The binder covers a surface of an Arthrobacter transcription initiation protein where helices lie alongside a β-sheet. The helices present aromatic and charged side chains, while the strands offer hydrophobic residues and a glycine-rich stretch with accessible backbone.

Target sequence: MDEFVILLPDDEAAWERLGPAGQEAVYEQHREFARRLEEGGHVLAGGAELDPPRTAKTVRRVAGRTIVSDGPPTDAAEQLSGFYLVQTADPEGLVQACSLLAAGSPVEIRRVARHDTD

Starting minibinder, 90 residues: SRELRVPVEFIERIIRNVVRRYPDIRDIRELDRLKRELEGASEEEREEIFRRIVATGERVVEDVRRKHPGDRGGFILLTQLENVILALAS

Backbone model:
Amino acid sequence: MDEFVILLPDDEAAWERLGPAGQEAVYEQHREFARRLEEGGHVLAGGAELDPPRTAKTVRRVAGRTIVSDGPPTDAAEQLSGFYLVQTADPEGLVQACSLLAAGSPVEIRRVARHDTD
Amino acid sequence: SRELRVPVEFIERIIRNVVRRYPDIRDIRELDRLKRELEGASEEEREEIFRRIVATGERVVEDVRRKHPGDRGGFILLTQLENVILALAS
């Protein structure tokens, strides 16, 4: 099996704009995602929910000095709310299941590097 | 075969986090007790513990959704608990 990381977006303003009915629809899409993982024989090997992006620390080196700031890097294109770690023999099926998570913002799926040179 | 599709350590971590986030849920103490039983269980003991985690976990998920509608901060955690429940129920 190959292993994939699934990076979940964070967009609090978009979540609030959905209202109660829209939030329930997102929840139901994520419940269907869980069913699709099971049906497809995908293994949920790990994951976590992250605290809000404003709680992050950003560490930089500038001219040999370490600079620590609160919040994500100011030039970050995407904010994250969590991730899954999934093992699968069917990457195309996993990608299709992840469409259920991408209703508002894109979800990135990236294979964990293999270091097999044989 | 009874090979798990979810690592036991991940099951334990998800349940621990659910218990910590939702202490007000009716069956949350039972779910925590089942997690502790799983930590000490032999392979033969696991099947019954898993059945109880599934049954208790399904009730916990339903109650969290009812009592905490629109909870964005626990949304992914709850989804991961549902994944665990489905994997254990198969």
């Amino acid at each position: 099996m190959d292993e994939f990381v699934i990076l979940l977006p964070d967009d609090e303003a978009a979540w609030e704009r959905l209202g109660p009915a829209g939030q329930e629809a997102v929840y139901e899409q994520h419940r269907e995602f869980a069913r699709r993982l099971e049906e497809g024989g995908h293994v949920l090997a790990g994951g976590a929910e992250l605290d809000p992006p404003r709680t992050a620390k950003t560490v930089r080196r500038v001219a040999g000095r370490t600079i620590v700031s609160d919040g994500p890097p100011t030039d970050a294109a995407e904010q994250l709310s969590g991730f899954y770690l999934v093992q699968t023999a069917d990457p195309e099926g996993l990608v299709q299941a992840c469409s259920l998570l991408a209703a508002g913002s894109p979800v990135e799926i990236r294979r964990v590097a293999r270091h097999d040179t044989d | 075969s009874r090979e798990l599709r979810v690592p036991v350590e991940f099951i334990e971590r998800i349940i621990r986090n659910v218990v910590r986030r939702y202490p007000d849920i009716r069956d949350i103490r039972e779910l925590d007790r089942l997690k502790r039983e799983l930590e000490g269980a032999s392979e033969e003991e696991r099947e019954e513990i898993f059945r109880r985690i599934v049954a208790t976990g399904e009730r916990v998920v339903e109650d969290v959704r009812r009592k905490h509608p629109g909870d964005r901060g626990g949304f992914i955690l709850l989804t991961q608990l549902e994944n665990v429940i489905l994997a254990l129920a198969s």

All structures and changes in binding here are predictions, not measurements. The binder's fourth helix supplies most of the starting interface, with further contacts from its first and third helices and its loops. Each trial mutates the best design so far and is compared with it.

Trial 1 makes G74D in the binder's fourth helix, where the glycine only grazes target E49. The predicted effect is strongly negative, and no reliable binding arrangement emerges. Aspartate probably adds both bulk and a repelling charge beside the glutamate.

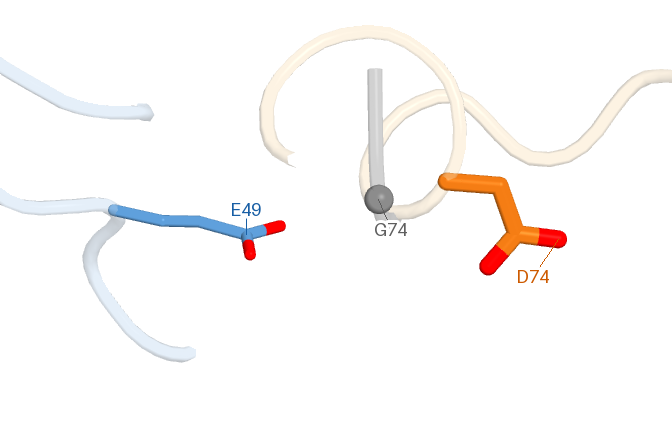
G74D beside target E49, with the old residue in gray, the new in orange and the target's residues in blue. Throughout, dashed lines are the polar contacts of just the one model drawn; a bond that most other predictions lack is treated as absent in the text.

Trial 2 is R5A/R72P. In a binder loop, R5 touches target V43 and hydrogen-bonds to the G41 backbone; on the fourth helix, R72 forms a salt bridge with target D10 and lies against E12 and W15. The pair scores far below the start and cannot be placed with confidence. Lost arginine contacts or proline's constraint on the backbone could be responsible.

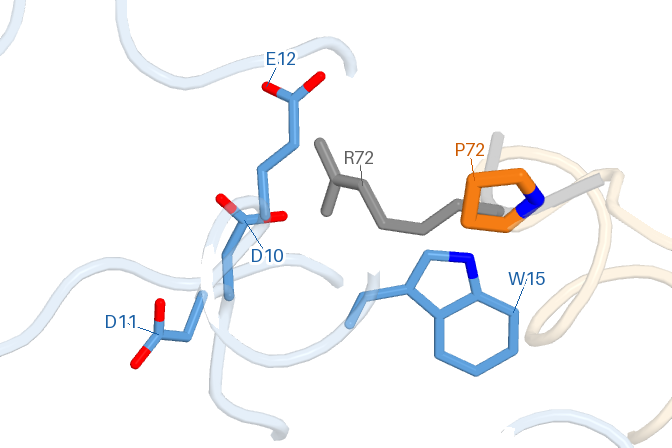
R72P, laid onto the earlier design's pose, near target D10, D11, E12 and W15.

Trial 3, R5P/Q80N, changes the same loop arginine along with a fourth-helix glutamine that touches target G47 and Y84 and hydrogen-bonds to the F83 backbone. A large predicted loss follows, leaving the complex uncertain. Asparagine may be too short to reach the strand, although the proline could equally be the cause.

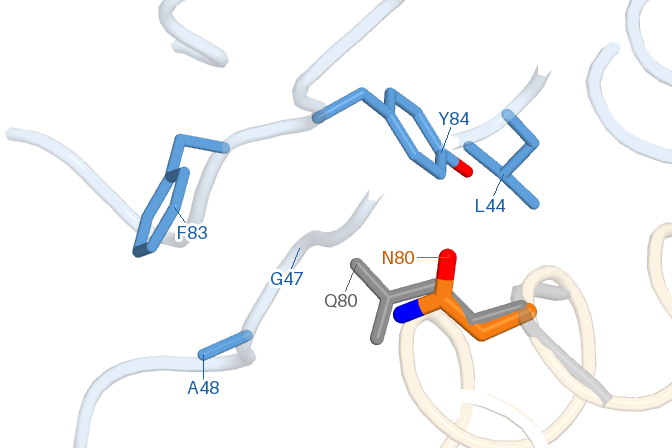
Q80N among target L44, G47, A48, F83 and Y84.

Trial 4 makes R72I alone, replacing the side chain that meets target D10, E12 and W15. It is predicted to weaken binding greatly, with no dependable pose. Isoleucine cannot form a salt bridge, and its branching near the backbone may fit poorly at the start of this helix.

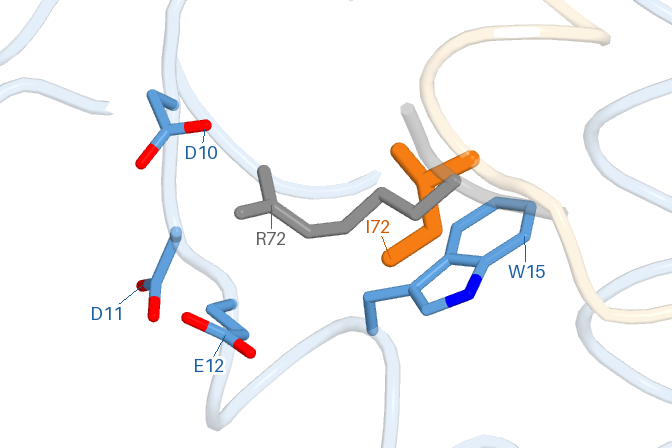
R72I, superimposed on the earlier design's pose, with target D10, D11, E12 and W15.

Trial 5, I76V, shortens a fourth-helix residue resting on target strand residues L8, E49 and S81. The variant underperforms in silico. Valine keeps the same partners, so the contacts do not readily explain the loss; it may simply fill the space less completely.

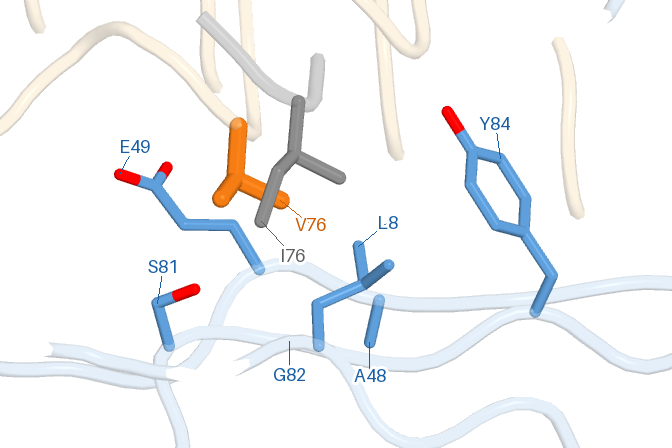
I76V against target L8, A48, E49, S81, G82 and Y84.

Trial 6 combines T79Y/E82W on the fourth helix. Binder T79 sits against target H30, while binder E82 hydrogen-bonds to target Y27 and forms a salt bridge with R31. The result is a large predicted loss, without a trustworthy complex. The bulky rings may crowd the target helix, but their effects cannot be separated.

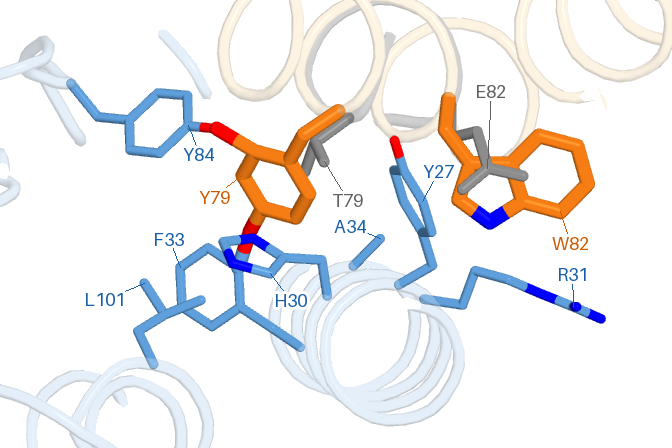
T79Y/E82W with target residues including Y27, H30, R31 and Y84.

Trial 7 makes F75V, at a fourth-helix phenylalanine surrounded by target W15, V26, Y27 and H30. It scores far above the start and becomes the best design so far. Valine loses V26 but keeps the aromatic neighbors, and its backbone now hydrogen-bonds to target E49. Binder I76 also gains target G47 and A48 while leaving S81. The smaller side chain plausibly lets the helix settle closer to that strand.

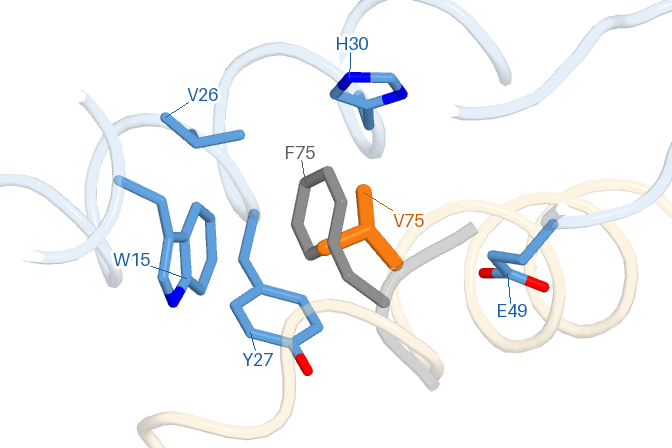
F75V amid target W15, V26, Y27, H30 and E49.

Trial 8 adds F10A/R65E to that design. On the binder's first helix, F10 covers target L44 and A45; on its third, R65 forms salt bridges with target E24 and E28. The predicted effect is negative. Alanine makes no lasting contact, and the glutamate touches target Y27 and pairs with R31 but sits near the like-charged E28. Either lost packing or repulsion could outweigh the new pairing.

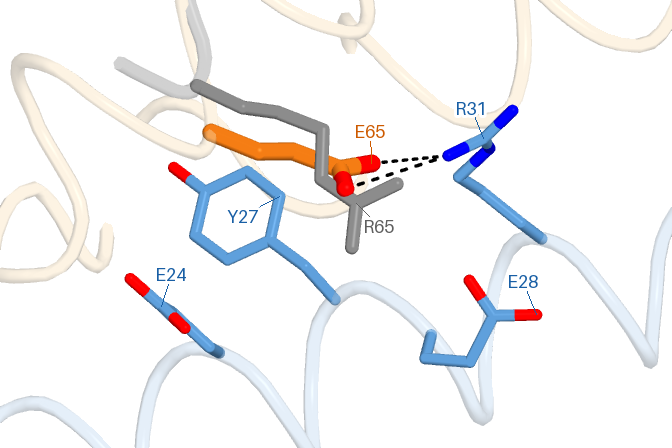
R65E facing target E24, Y27, E28 and R31.

Trial 9 is D71I/T79L. The backbone of binder loop residue D71 hydrogen-bonds to target Y27, and binder T79 now touches target H30 and hydrogen-bonds to Y84. This variant underperforms heavily in silico, and its placement is unresolved. As in trial 6, a larger residue replaces the threonine, suggesting a tight site, though neither trial isolates that mutation.

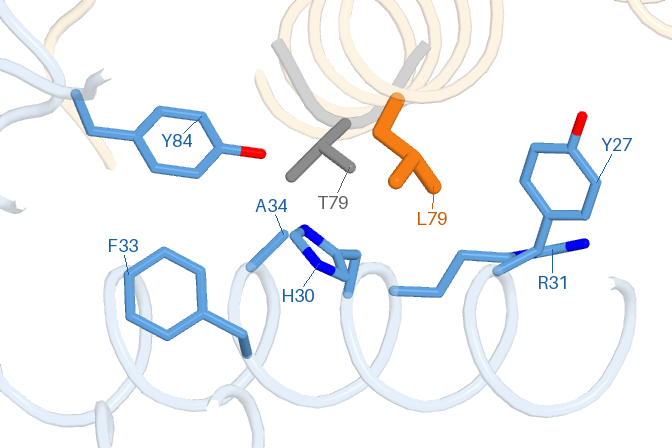
T79L near target Y27, H30, R31, F33, A34 and Y84.

Trial 10, N83S, alters a fourth-helix asparagine that leans on target L44. It is predicted to strengthen binding and is carried forward with F75V. Serine still touches L44 and no new contact accounts for the gain, so an easier fit for the smaller residue is only a possibility.

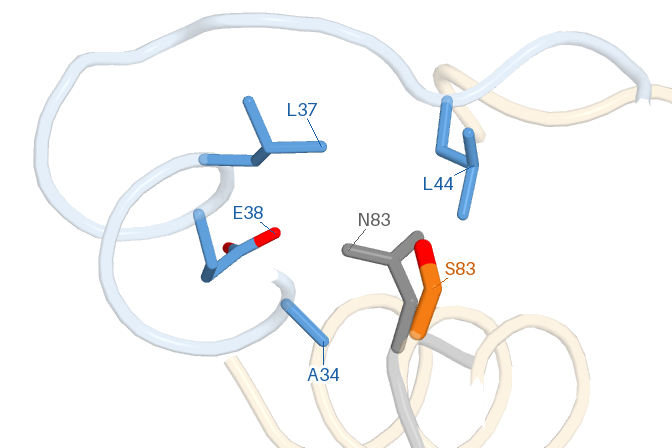
N83S beside target A34, L37, E38 and L44.

Trial 11 makes Q80S, where the glutamine now lies on target G47 and hydrogen-bonds to its backbone. Predicted binding is essentially unchanged, and the mutation is not kept. Serine only brushes target L44 and Y84, but contacts appear elsewhere, including a salt bridge from binder R72 to target D11. These may offset the lost hydrogen bond.

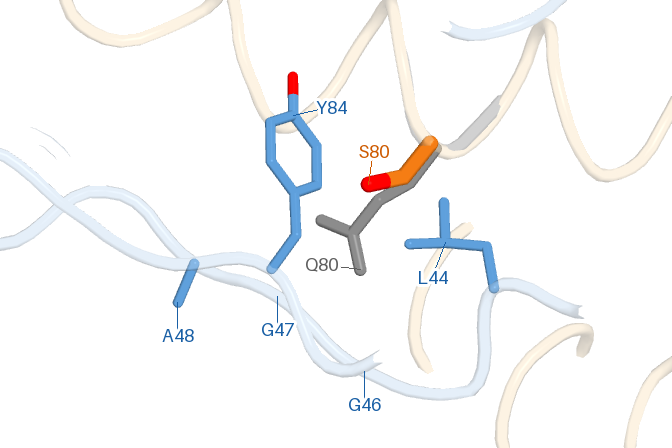
Q80S with target L44, G46, G47, A48 and Y84.

Trial 12 pairs F10M/R72A. Here binder F10 rests on target A45 and G46, and binder R72 still meets target D10, E12 and W15. The variant scores below the best design so far. Methionine retains only A45, and alanine only W15. The missing salt bridge may contribute, yet the complex stays well defined, which hints that isoleucine's shape also mattered in trial 4.

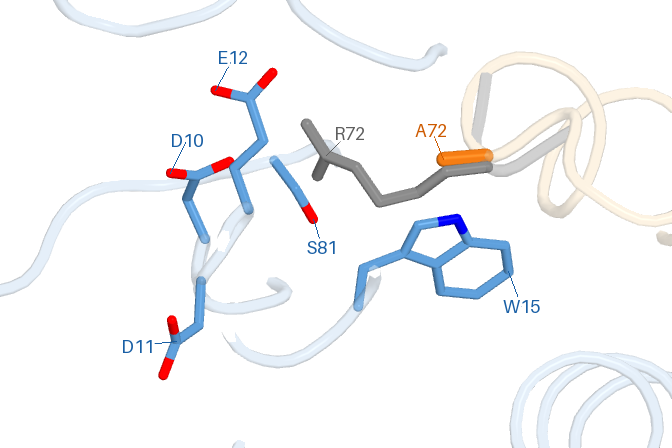
R72A near target D10, D11, E12, W15 and S81.

Trial 13, R65I/E82D, changes the binder's salt-bridge partners for target E24 and R31, respectively; E82 also touches target A34. The predicted effect is about neutral, so neither mutation is retained. Isoleucine lies against target E24 and Y27, and aspartate preserves the bridge to R31, although the binder's backbone hydrogen bonds to target E49 disappear. Packing may be able to stand in for charge at binder position 65.

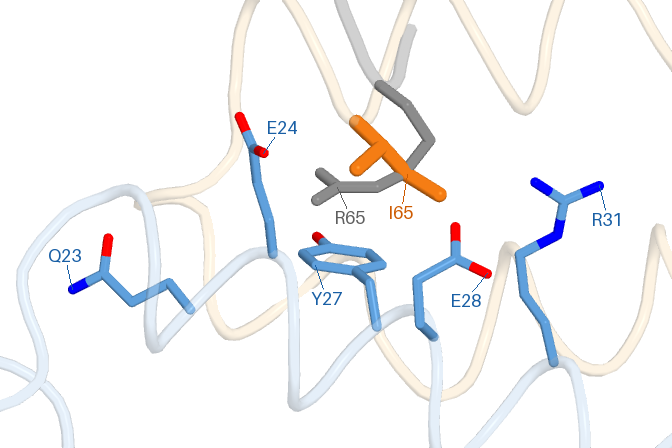
R65I alongside target Q23, E24, Y27, E28 and R31.

Trial 14 makes R72D, again at the arginine that pairs with target D10 and contacts E12 and W15. Binding is predicted to weaken sharply, and no convincing complex forms. The likely reason is that aspartate brings a negative charge to the target's acidic run of D10, D11 and E12.

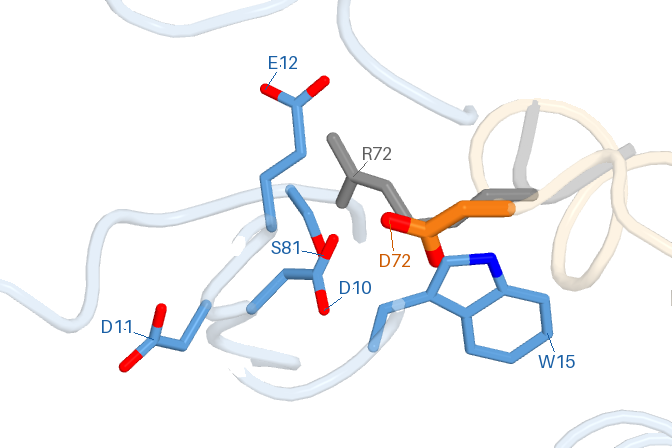
R72D with target D10, D11, E12, W15 and S81.

Trial 15 is F10V/E82Y. Binder F10 touches target A45 and G46, while binder E82 touches target A34 and pairs with R31. The variant outperforms the best design so far in silico, and both mutations are kept. Valine holds on to A45, and tyrosine lies against target R31 and R35, hydrogen-bonding to the latter. Binder R72 meanwhile switches its salt bridge from target D10 to D11. Aromatic rings pack well against arginines, which may explain the gain, but neither mutation is tested alone.

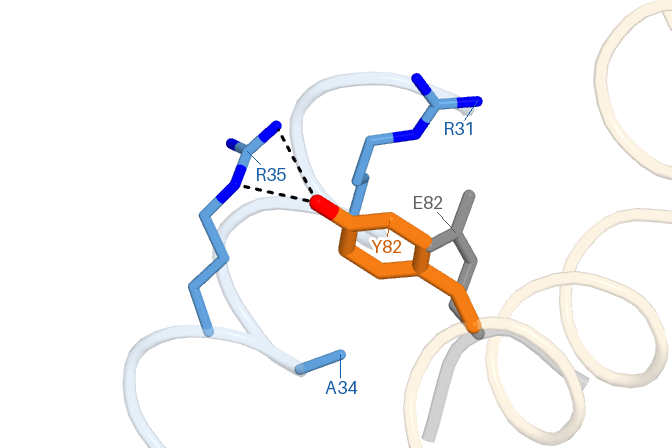
E82Y beside target R31, A34 and R35.

Trial 16 combines I76M/L86Y on the fourth helix. Binder I76 spans target L8, G47, A48, E49, G82 and Y84, and binder L86 meets target A34, R35 and E38. The pair scores about level with the best design so far and is not adopted. Methionine trades target G47 for F83, while tyrosine keeps leucine's partners and adds a hydrogen bond to target R31. Binder Y82 loses its hydrogen bond to target R35, so gains and losses may cancel.

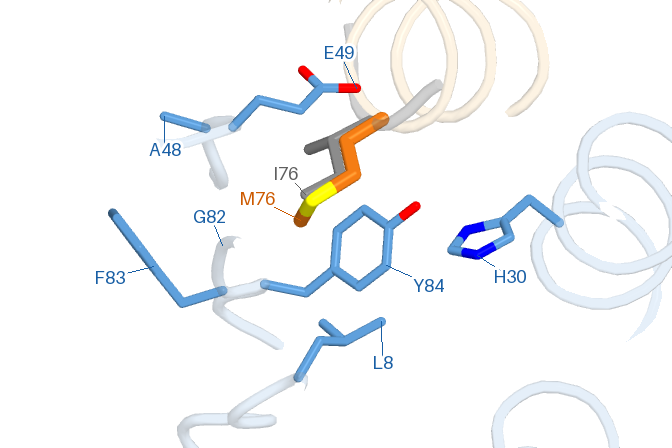
I76M against target residues including L8, A48, E49, F83 and Y84.

The best design overall carries F10V/F75V/E82Y/N83S. It shows a large predicted gain over the start, and its interface is modelled with confidence.

Final sequence: SRELRVPVEVIERIIRNVVRRYPDIRDIRELDRLKRELEGASEEEREEIFRRIVATGERVVEDVRRKHPGDRGGVILLTQLYSVILALAS

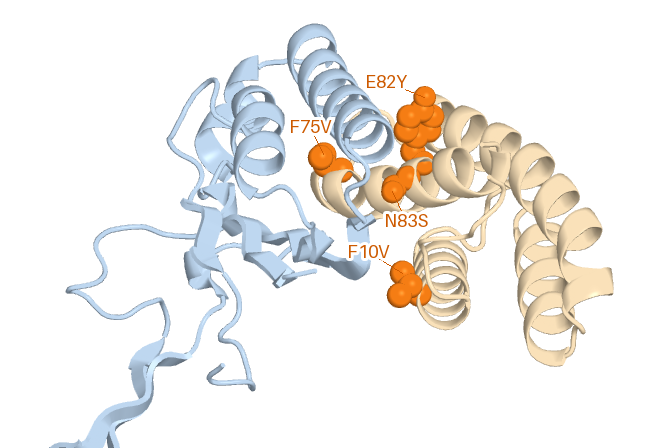
The final complex, with the target in pale blue, the binder in pale orange and the side chains that differ from the start as orange spheres.

Against this target, the predictions favor a helix seated closely between the target's helices and strands, with compact side chains along its contact face. The clearest preferences are valine over phenylalanine at binder position 75, among target W15, Y27 and H30, and serine over asparagine at 83, beside target L44. Binder position 76 appears to need a hydrophobic residue larger than valine to cover the sheet, and 72 does best with arginine, which reaches both the target's acidic patch and W15.

With less certainty, because the mutations came in pairs, the predictions favor threonine at binder position 79, and tyrosine at 82 against the target's arginines together with valine at 10 on target A45. Binder positions 65, 80 and 86 appear more tolerant. The predictions argue against acidic residues at binder positions 72 and 74, isoleucine at 72, and probably bulky side chains at 79.